User: An arginine in a glycine-rich loop marks one end of this site on a carboxypeptidase regulatory-like domain-containing protein from Planctomycetaceae. The rest spans strands, short helices and an acidic loop.

The target is: MLGNFPSRELLVSSCLFLLVGCGGSPDTGPELVDAGGTVKLSGEPLAHADLYFMPAAGTSGIGGTARSDESGNFTVNYGRGGTGLPAGNYVVTVSQRLMPDGTPVAVDDDRDPIESPAKEQLPEKYSNAEKSKVQAVVQPGQAIQIDLE

The starting binder, a 75-residue minibinder, is: DLFEELRRMMRGMPRPFRRMIRRMMYSFMQSAMEEMREFMRRGERNREEFMREIRSRMMEMMQRMMRMIEEFRRQ

Predicted complex (target, then binder):
Amino acid sequence: MLGNFPSRELLVSSCLFLLVGCGGSPDTGPELVDAGGTVKLSGEPLAHADLYFMPAAGTSGIGGTARSDESGNFTVNYGRGGTGLPAGNYVVTVSQRLMPDGTPVAVDDDRDPIESPAKEQLPEKYSNAEKSKVQAVVQPGQAIQIDLE
Amino acid sequence: DLFEELRRMMRGMPRPFRRMIRRMMYSFMQSAMEEMREFMRRGERNREEFMREIRSRMMEMMQRMMRMIEEFRRQ
């Protein structure tokens, strides 16, 4: 009884019944592997950047987020909590937002972007979820390298 | 109004997950505003067709965000 499924919505969708026709064990969520690496812009470490990892087709889970440090290093936190990501392919957005005084936006700043005074420093081809073509492969024991032009 | 509904659906979820959803919303809004400005500047397209395309993309983005929220609740 520990799974708090929104089962009414899923049961109305006949696609789920077709998928579950064989029966099976409760879904315990995907296995996570350590996911971390470096992010650079034009060859230079990109500090205080926010990275959002969105699963590509075929990749399990809900994705995760990271904030790069002063040397451009990051470790991904899973969207549900904990560290790491399911292995697979991801589309990544990279954002660096600065407050008017030039300081990076706080890691825990939950304001809507429209209401925030912070300004996006990176081109929309990296920071816009509809436009980004940045990809990452998450595999056990493999560091992620994100090199933006 | 739509964003308020999403905010209500995400209540109690982890901040990193909420940030991912909000960034998706913001990305769509930025893209739509840019295309609106370009549409008004050029004036080449039927207004009704343009608005239909924008509404269609909004619906697709909302559906994607709702699927992510439902997947979160399943795990």

How do they meet?

Model: Every structure and binding effect described here is a computed prediction, with nothing measured. The binder's second helix crosses the target's Y52 and reaches P113, I114 and N128. Its third helix runs from the target's E130 to I62 and that arginine, R80.

User: What does F to S at position 72 do?

Model: This mutant ranks worse than the start, which remains the running best. In the third helix, F72 rests against the target's I62 and R80 and hydrogen-bonds to R80 through its backbone. Small, polar serine only grazes both, and the binder shifts. The lost packing is a plausible cost.

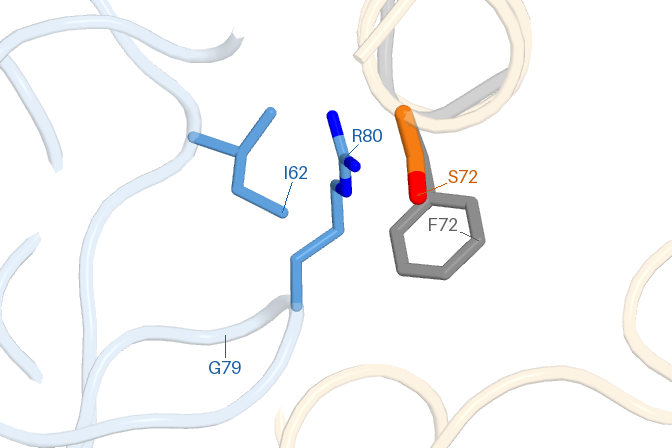
F to S at position 72 beside the target's I62, G79 and R80, with the old side chain gray, the new one orange and target residues blue. Here and below, any dashes link polar atoms that lie close in one sampled model; the text goes by what most predictions agree on, which may be fewer bonds.

User: And Y to K at position 26?

Model: It ranks far worse. Y26, in the second helix, lays its ring against the target's P113 and I114. With lysine, no reliable placement of the binder emerges, but a flexible, charged chain is probably a poor match for that nonpolar patch.

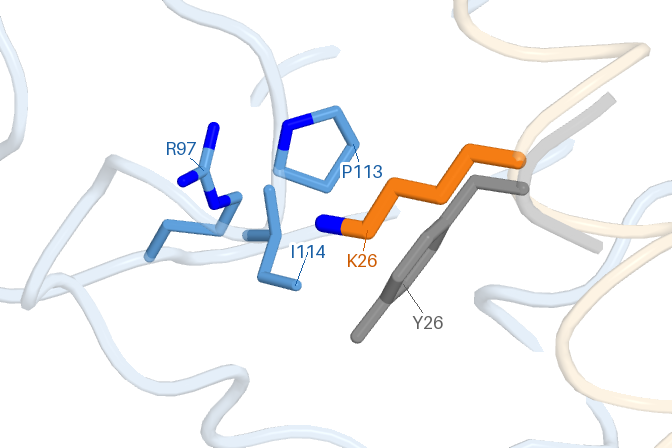
Y to K at position 26, with the target's R97, P113 and I114.

User: What about F to A at position 28 with Q to N at position 75?

Model: The ranking hardly moves, so neither is kept. Alanine in the second helix still touches the target's E130, as F28 does. At the binder's tip, the shorter asparagine stays against the target's R80 but gives up Q75's contact with P30 and hydrogen bonds to Y78 and R80. The binder resettles, and new contacts may compensate.

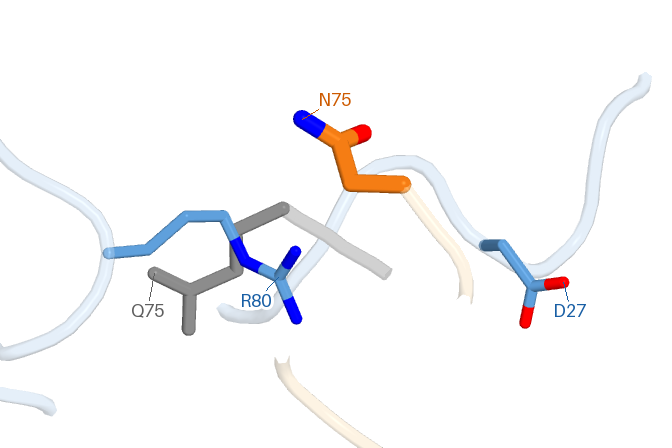
Q to N at position 75, with the target's D27 and R80.

User: How does F to P at position 72 fare?

Model: It ranks about level with the running best. Proline loses the target's I62 and only brushes R80, but the binder moves, bringing its F17 against the target's G79 and its R19 into a salt bridge with D50. Lost packing at position 72 can apparently be offset.

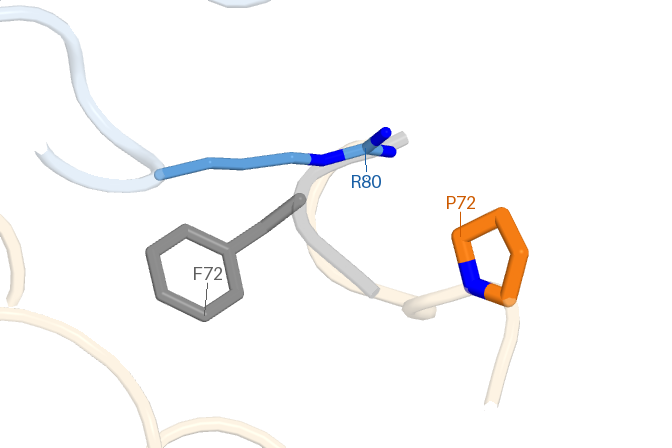
F to P at position 72, with the target's R80.

User: What happens with F to M at position 17?

Model: The mutant ranks worse. F17, early in the second helix, leans on the target's I62; methionine keeps that contact and adds G79. Elsewhere, polar contacts rearrange, and the binder's R15 loses its salt bridge to D110. Other mutants lose it without harm, so the cause is unclear.

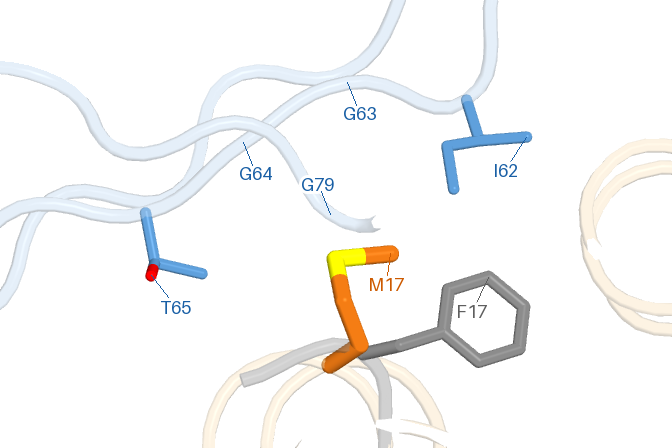
F to M at position 17, with the target's I62, G63, G64, T65 and G79.

User: And E to D at position 70?

Model: Its rank is essentially unchanged. Neither acid makes a lasting contact with the target from this spot in the third helix, and the charge is the same.

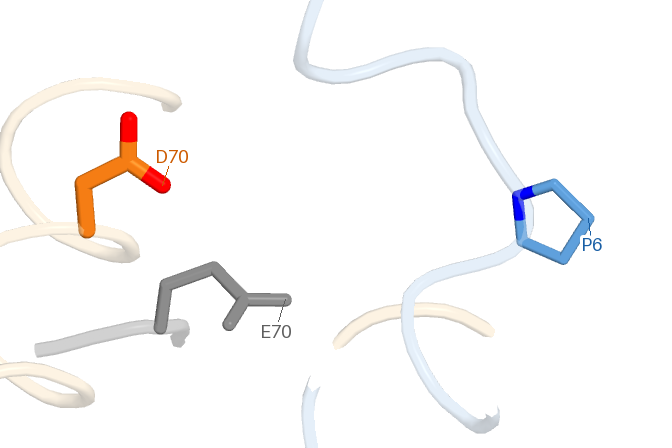
E to D at position 70, with the target's P6.

User: What does R to H at position 57 do?

Model: This one ranks about the same. R57, in the third helix, forms a salt bridge with the target's E130, which the shorter, mostly neutral histidine scarcely reaches. The binder repositions, and the bridge seems dispensable here.

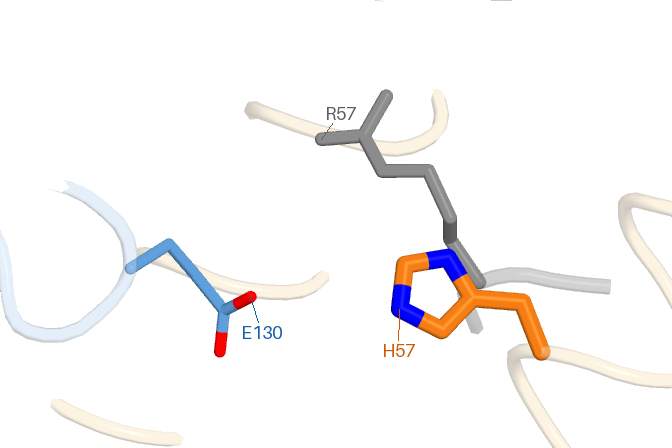
R to H at position 57, with the target's E130.

User: What about F to I at position 28?

Model: It ranks better and becomes the running best. F28 lies against the target's E130, whereas isoleucine has no persistent contact. The binder slides, bringing its P14 and F17 onto the target's G79 and its R15 onto D108. Similar movements accompany neutral mutants, including the one with alanine here, so the contacts don't fully explain the gain.

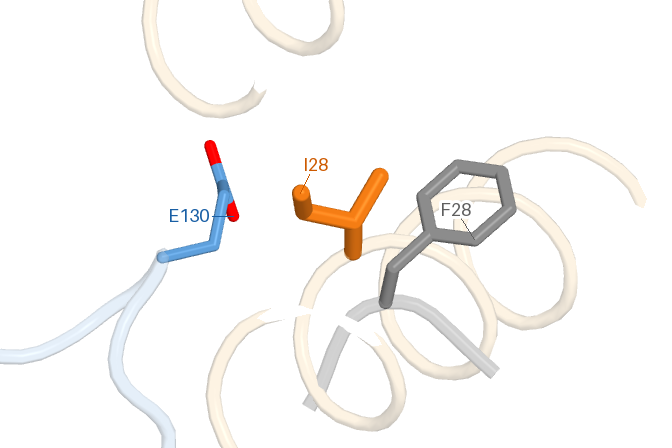
F to I at position 28, with the target's E130.

User: With I28 in place, how does R to E at position 64 fare?

Model: The result ranks worse. From the third helix, R64 only skims the target's M54, P55 and V91, and glutamate skims P55 alone. The binder's M20 also loses the target's F53, and its M58 loses E130. Reversing the charge may be unfavorable against this acid-rich site.

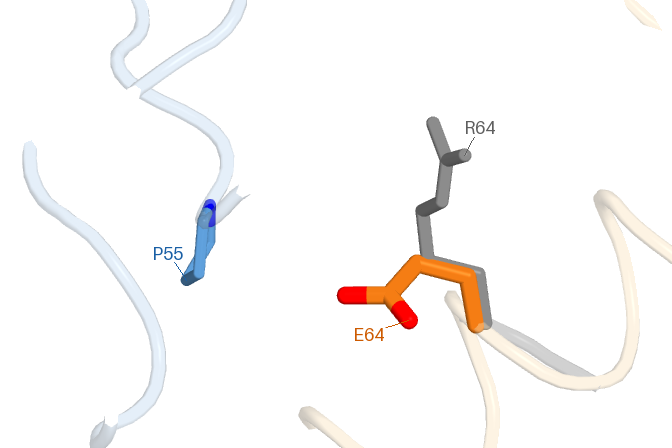
R to E at position 64, with the target's P55.

User: And E to R at position 71 with F to A at position 72?

Model: Together they rank worse. In the running best, both positions touch the target's I62 and make backbone hydrogen bonds to R80. Both still touch I62, but R71 loses its bond and A72 no longer presses against R80. Either the missing ring or a positive charge near R80 could be responsible.

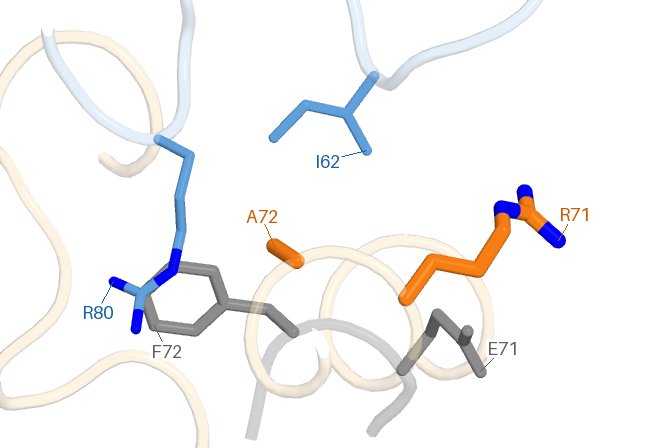
E to R at position 71 and F to A at position 72, with the target's I62 and R80.

User: What happens with F to L at position 17?

Model: It ranks alongside the running best, so F17 stays. Leucine covers the target's I62 and G79 just as phenylalanine now does, while the binder shifts and swaps salt bridges. A ring seems unnecessary, although the methionine result suggests that not every nonpolar chain will do.

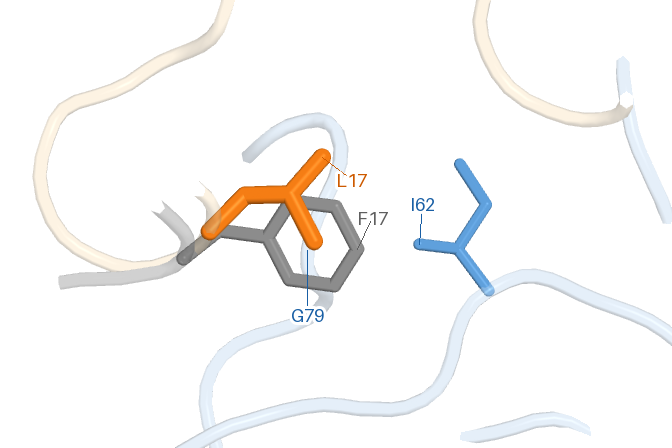
F to L at position 17, with the target's I62 and G79.

User: And F to H at position 72?

Model: The mutant ranks far worse. Where phenylalanine sits against the target's I62 and R80, histidine leaves the predicted complex too uncertain to read. A polar ring may suit I62 poorly, but no contacts explain the size of the drop.

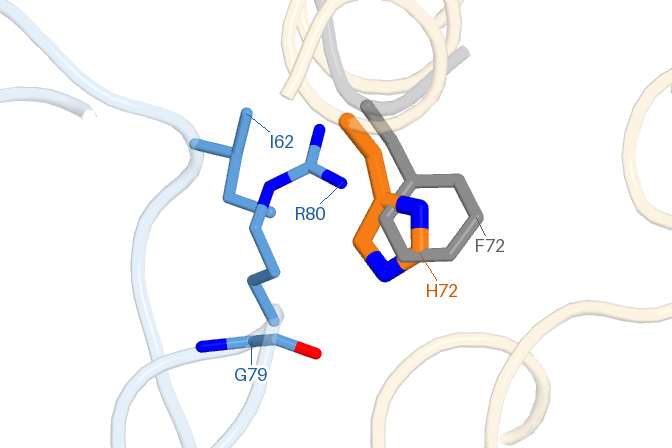
F to H at position 72, with the target's I62, G79 and R80.

User: What does R to W at position 23 do?

Model: It ranks far better and takes over as the running best. R23, midway along the second helix, touches the target's Y52 and pairs with E120, but sits near the positive R97. Tryptophan nestles among Y52, S95, R97, P113 and S127 and hydrogen-bonds to the backbone of S127. The binder's M20 also gains contact with G63 and G64. Filling this pocket and removing the repulsion probably outweigh the lost salt bridge.

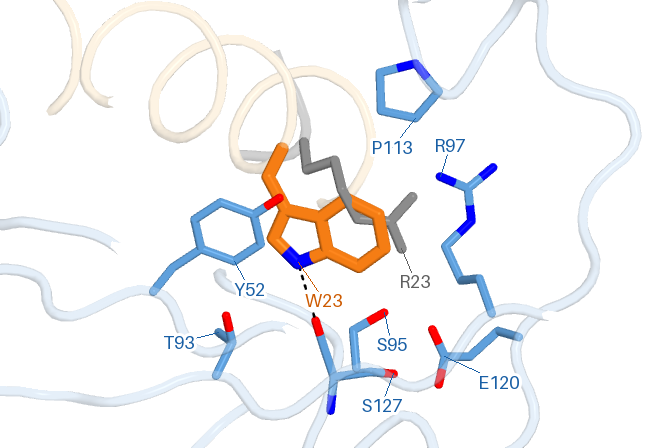
R to W at position 23, with the target's Y52, T93, S95, R97, P113, E120 and S127.

User: Keeping W23, what about R to N at position 22 with R to Q at position 57?

Model: That pair ranks worse. R22, in the second helix, has a salt bridge and a hydrogen bond with the target's D110 and touches D112; asparagine only brushes D112 and P113. Q57 gives up the bridge to E130, and the binder's R18 loses its own to D110. The combined losses may matter, but neither edit can be singled out.

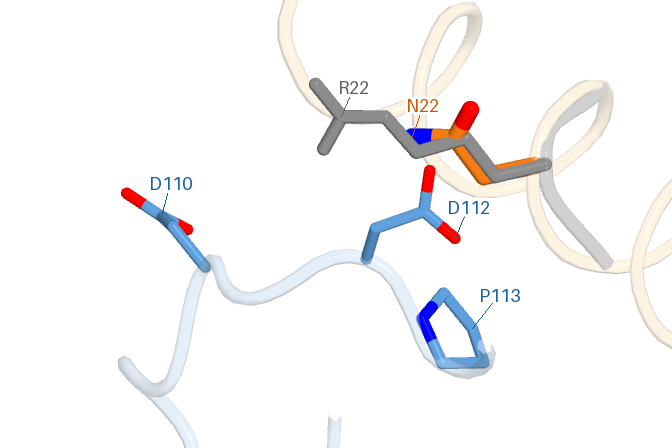
R to N at position 22, with the target's D110, D112 and P113.

User: And R to Q at position 22 with E to G at position 44?

Model: This mutant ranks better, and both edits enter the running best. Like asparagine, glutamine drops the bonds to the target's D110 and only grazes D112 and P113. Position 44, in a binder loop, stays clear of the target either way. The binder's R64 gains a hydrogen bond to the backbone of A129, but the contacts offer no clear explanation, and the credit can't be divided.

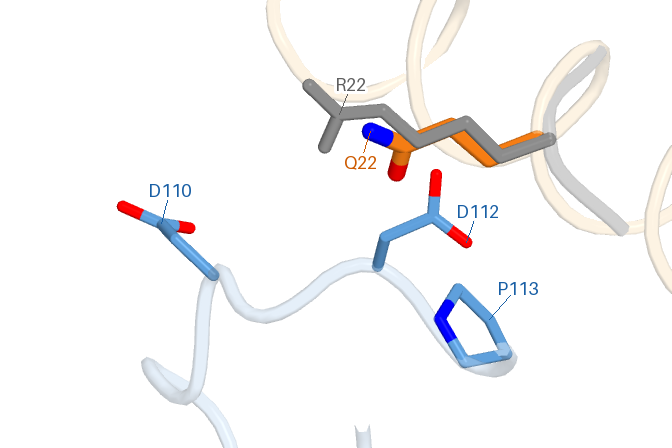
R to Q at position 22, with the target's D110, D112 and P113.

User: How does S to E at position 31 fare?

Model: It ranks worse. S31, in the second helix, hydrogen-bonds to the target's N128 and E130. Glutamate trades those bonds for a salt bridge with K131 and comes close to the negative E124. The binder's M20 also loses contact with Y52, and its W23 no longer rests against S127. A long acid probably fits poorly here.

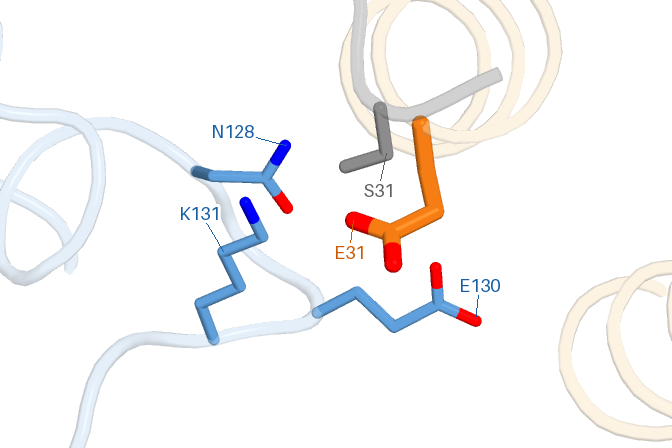
S to E at position 31, with the target's N128, E130 and K131.

User: And F to W at position 72?

Model: Tryptophan ranks worse, so F72 stays. The larger ring keeps the contacts with the target's I62 and R80, including the backbone hydrogen bond. Elsewhere, the binder's R18 and R19 gain salt bridges to D110 while its R7 loses one to D112. These exchanges don't clearly account for the decline.

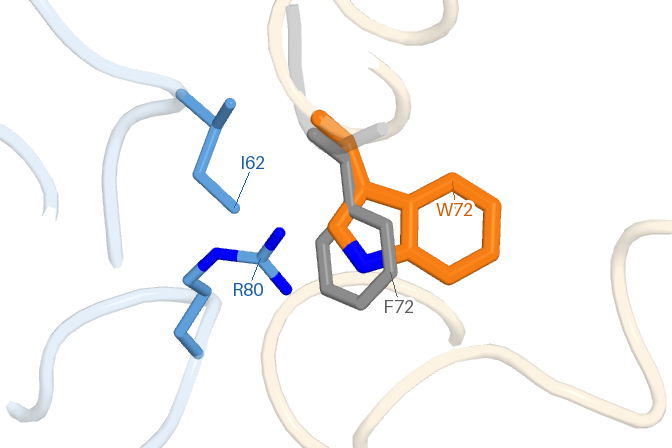
F to W at position 72, with the target's I62 and R80.

User: Which design is best overall?

Model: The one carrying F to I at position 28, R to W at position 23, R to Q at position 22 and E to G at position 44. It ranks far better than the start, and its interface is confidently predicted.

Its sequence is: DLFEELRRMMRGMPRPFRRMIQWMMYSIMQSAMEEMREFMRRGGRNREEFMREIRSRMMEMMQRMMRMIEEFRRQ

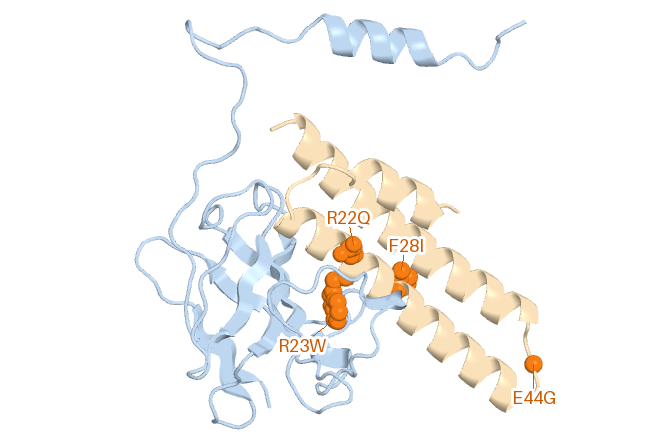
The final complex, with the target pale blue, the binder pale orange and side chains that differ from the start as orange spheres.

User: So what does this target want from a binder?

Model: The predictions favor large aromatics on the second helix: tryptophan at position 23, in the pocket lined by the target's Y52, R97, P113 and S127, and tyrosine over lysine at position 26, against P113 and I114. The binder's M20, never varied, covers the neighboring strands.

Near the target's I62, they favor phenylalanine or leucine at position 17 and phenylalanine at position 72. Proline is tolerated at 72, while serine, tryptophan and especially histidine are best avoided. Toward N128 and E130, they prefer a small hydrogen-bonding serine at position 31 and isoleucine over phenylalanine at position 28.

They disfavor methionine at position 17, glutamate at 31 or 64, and arginine at 23 beside the target's R97. Salt bridges are an unreliable guide: the best design gives up those at positions 22 and 23, and its largest predicted gain comes with a ring filling a pocket.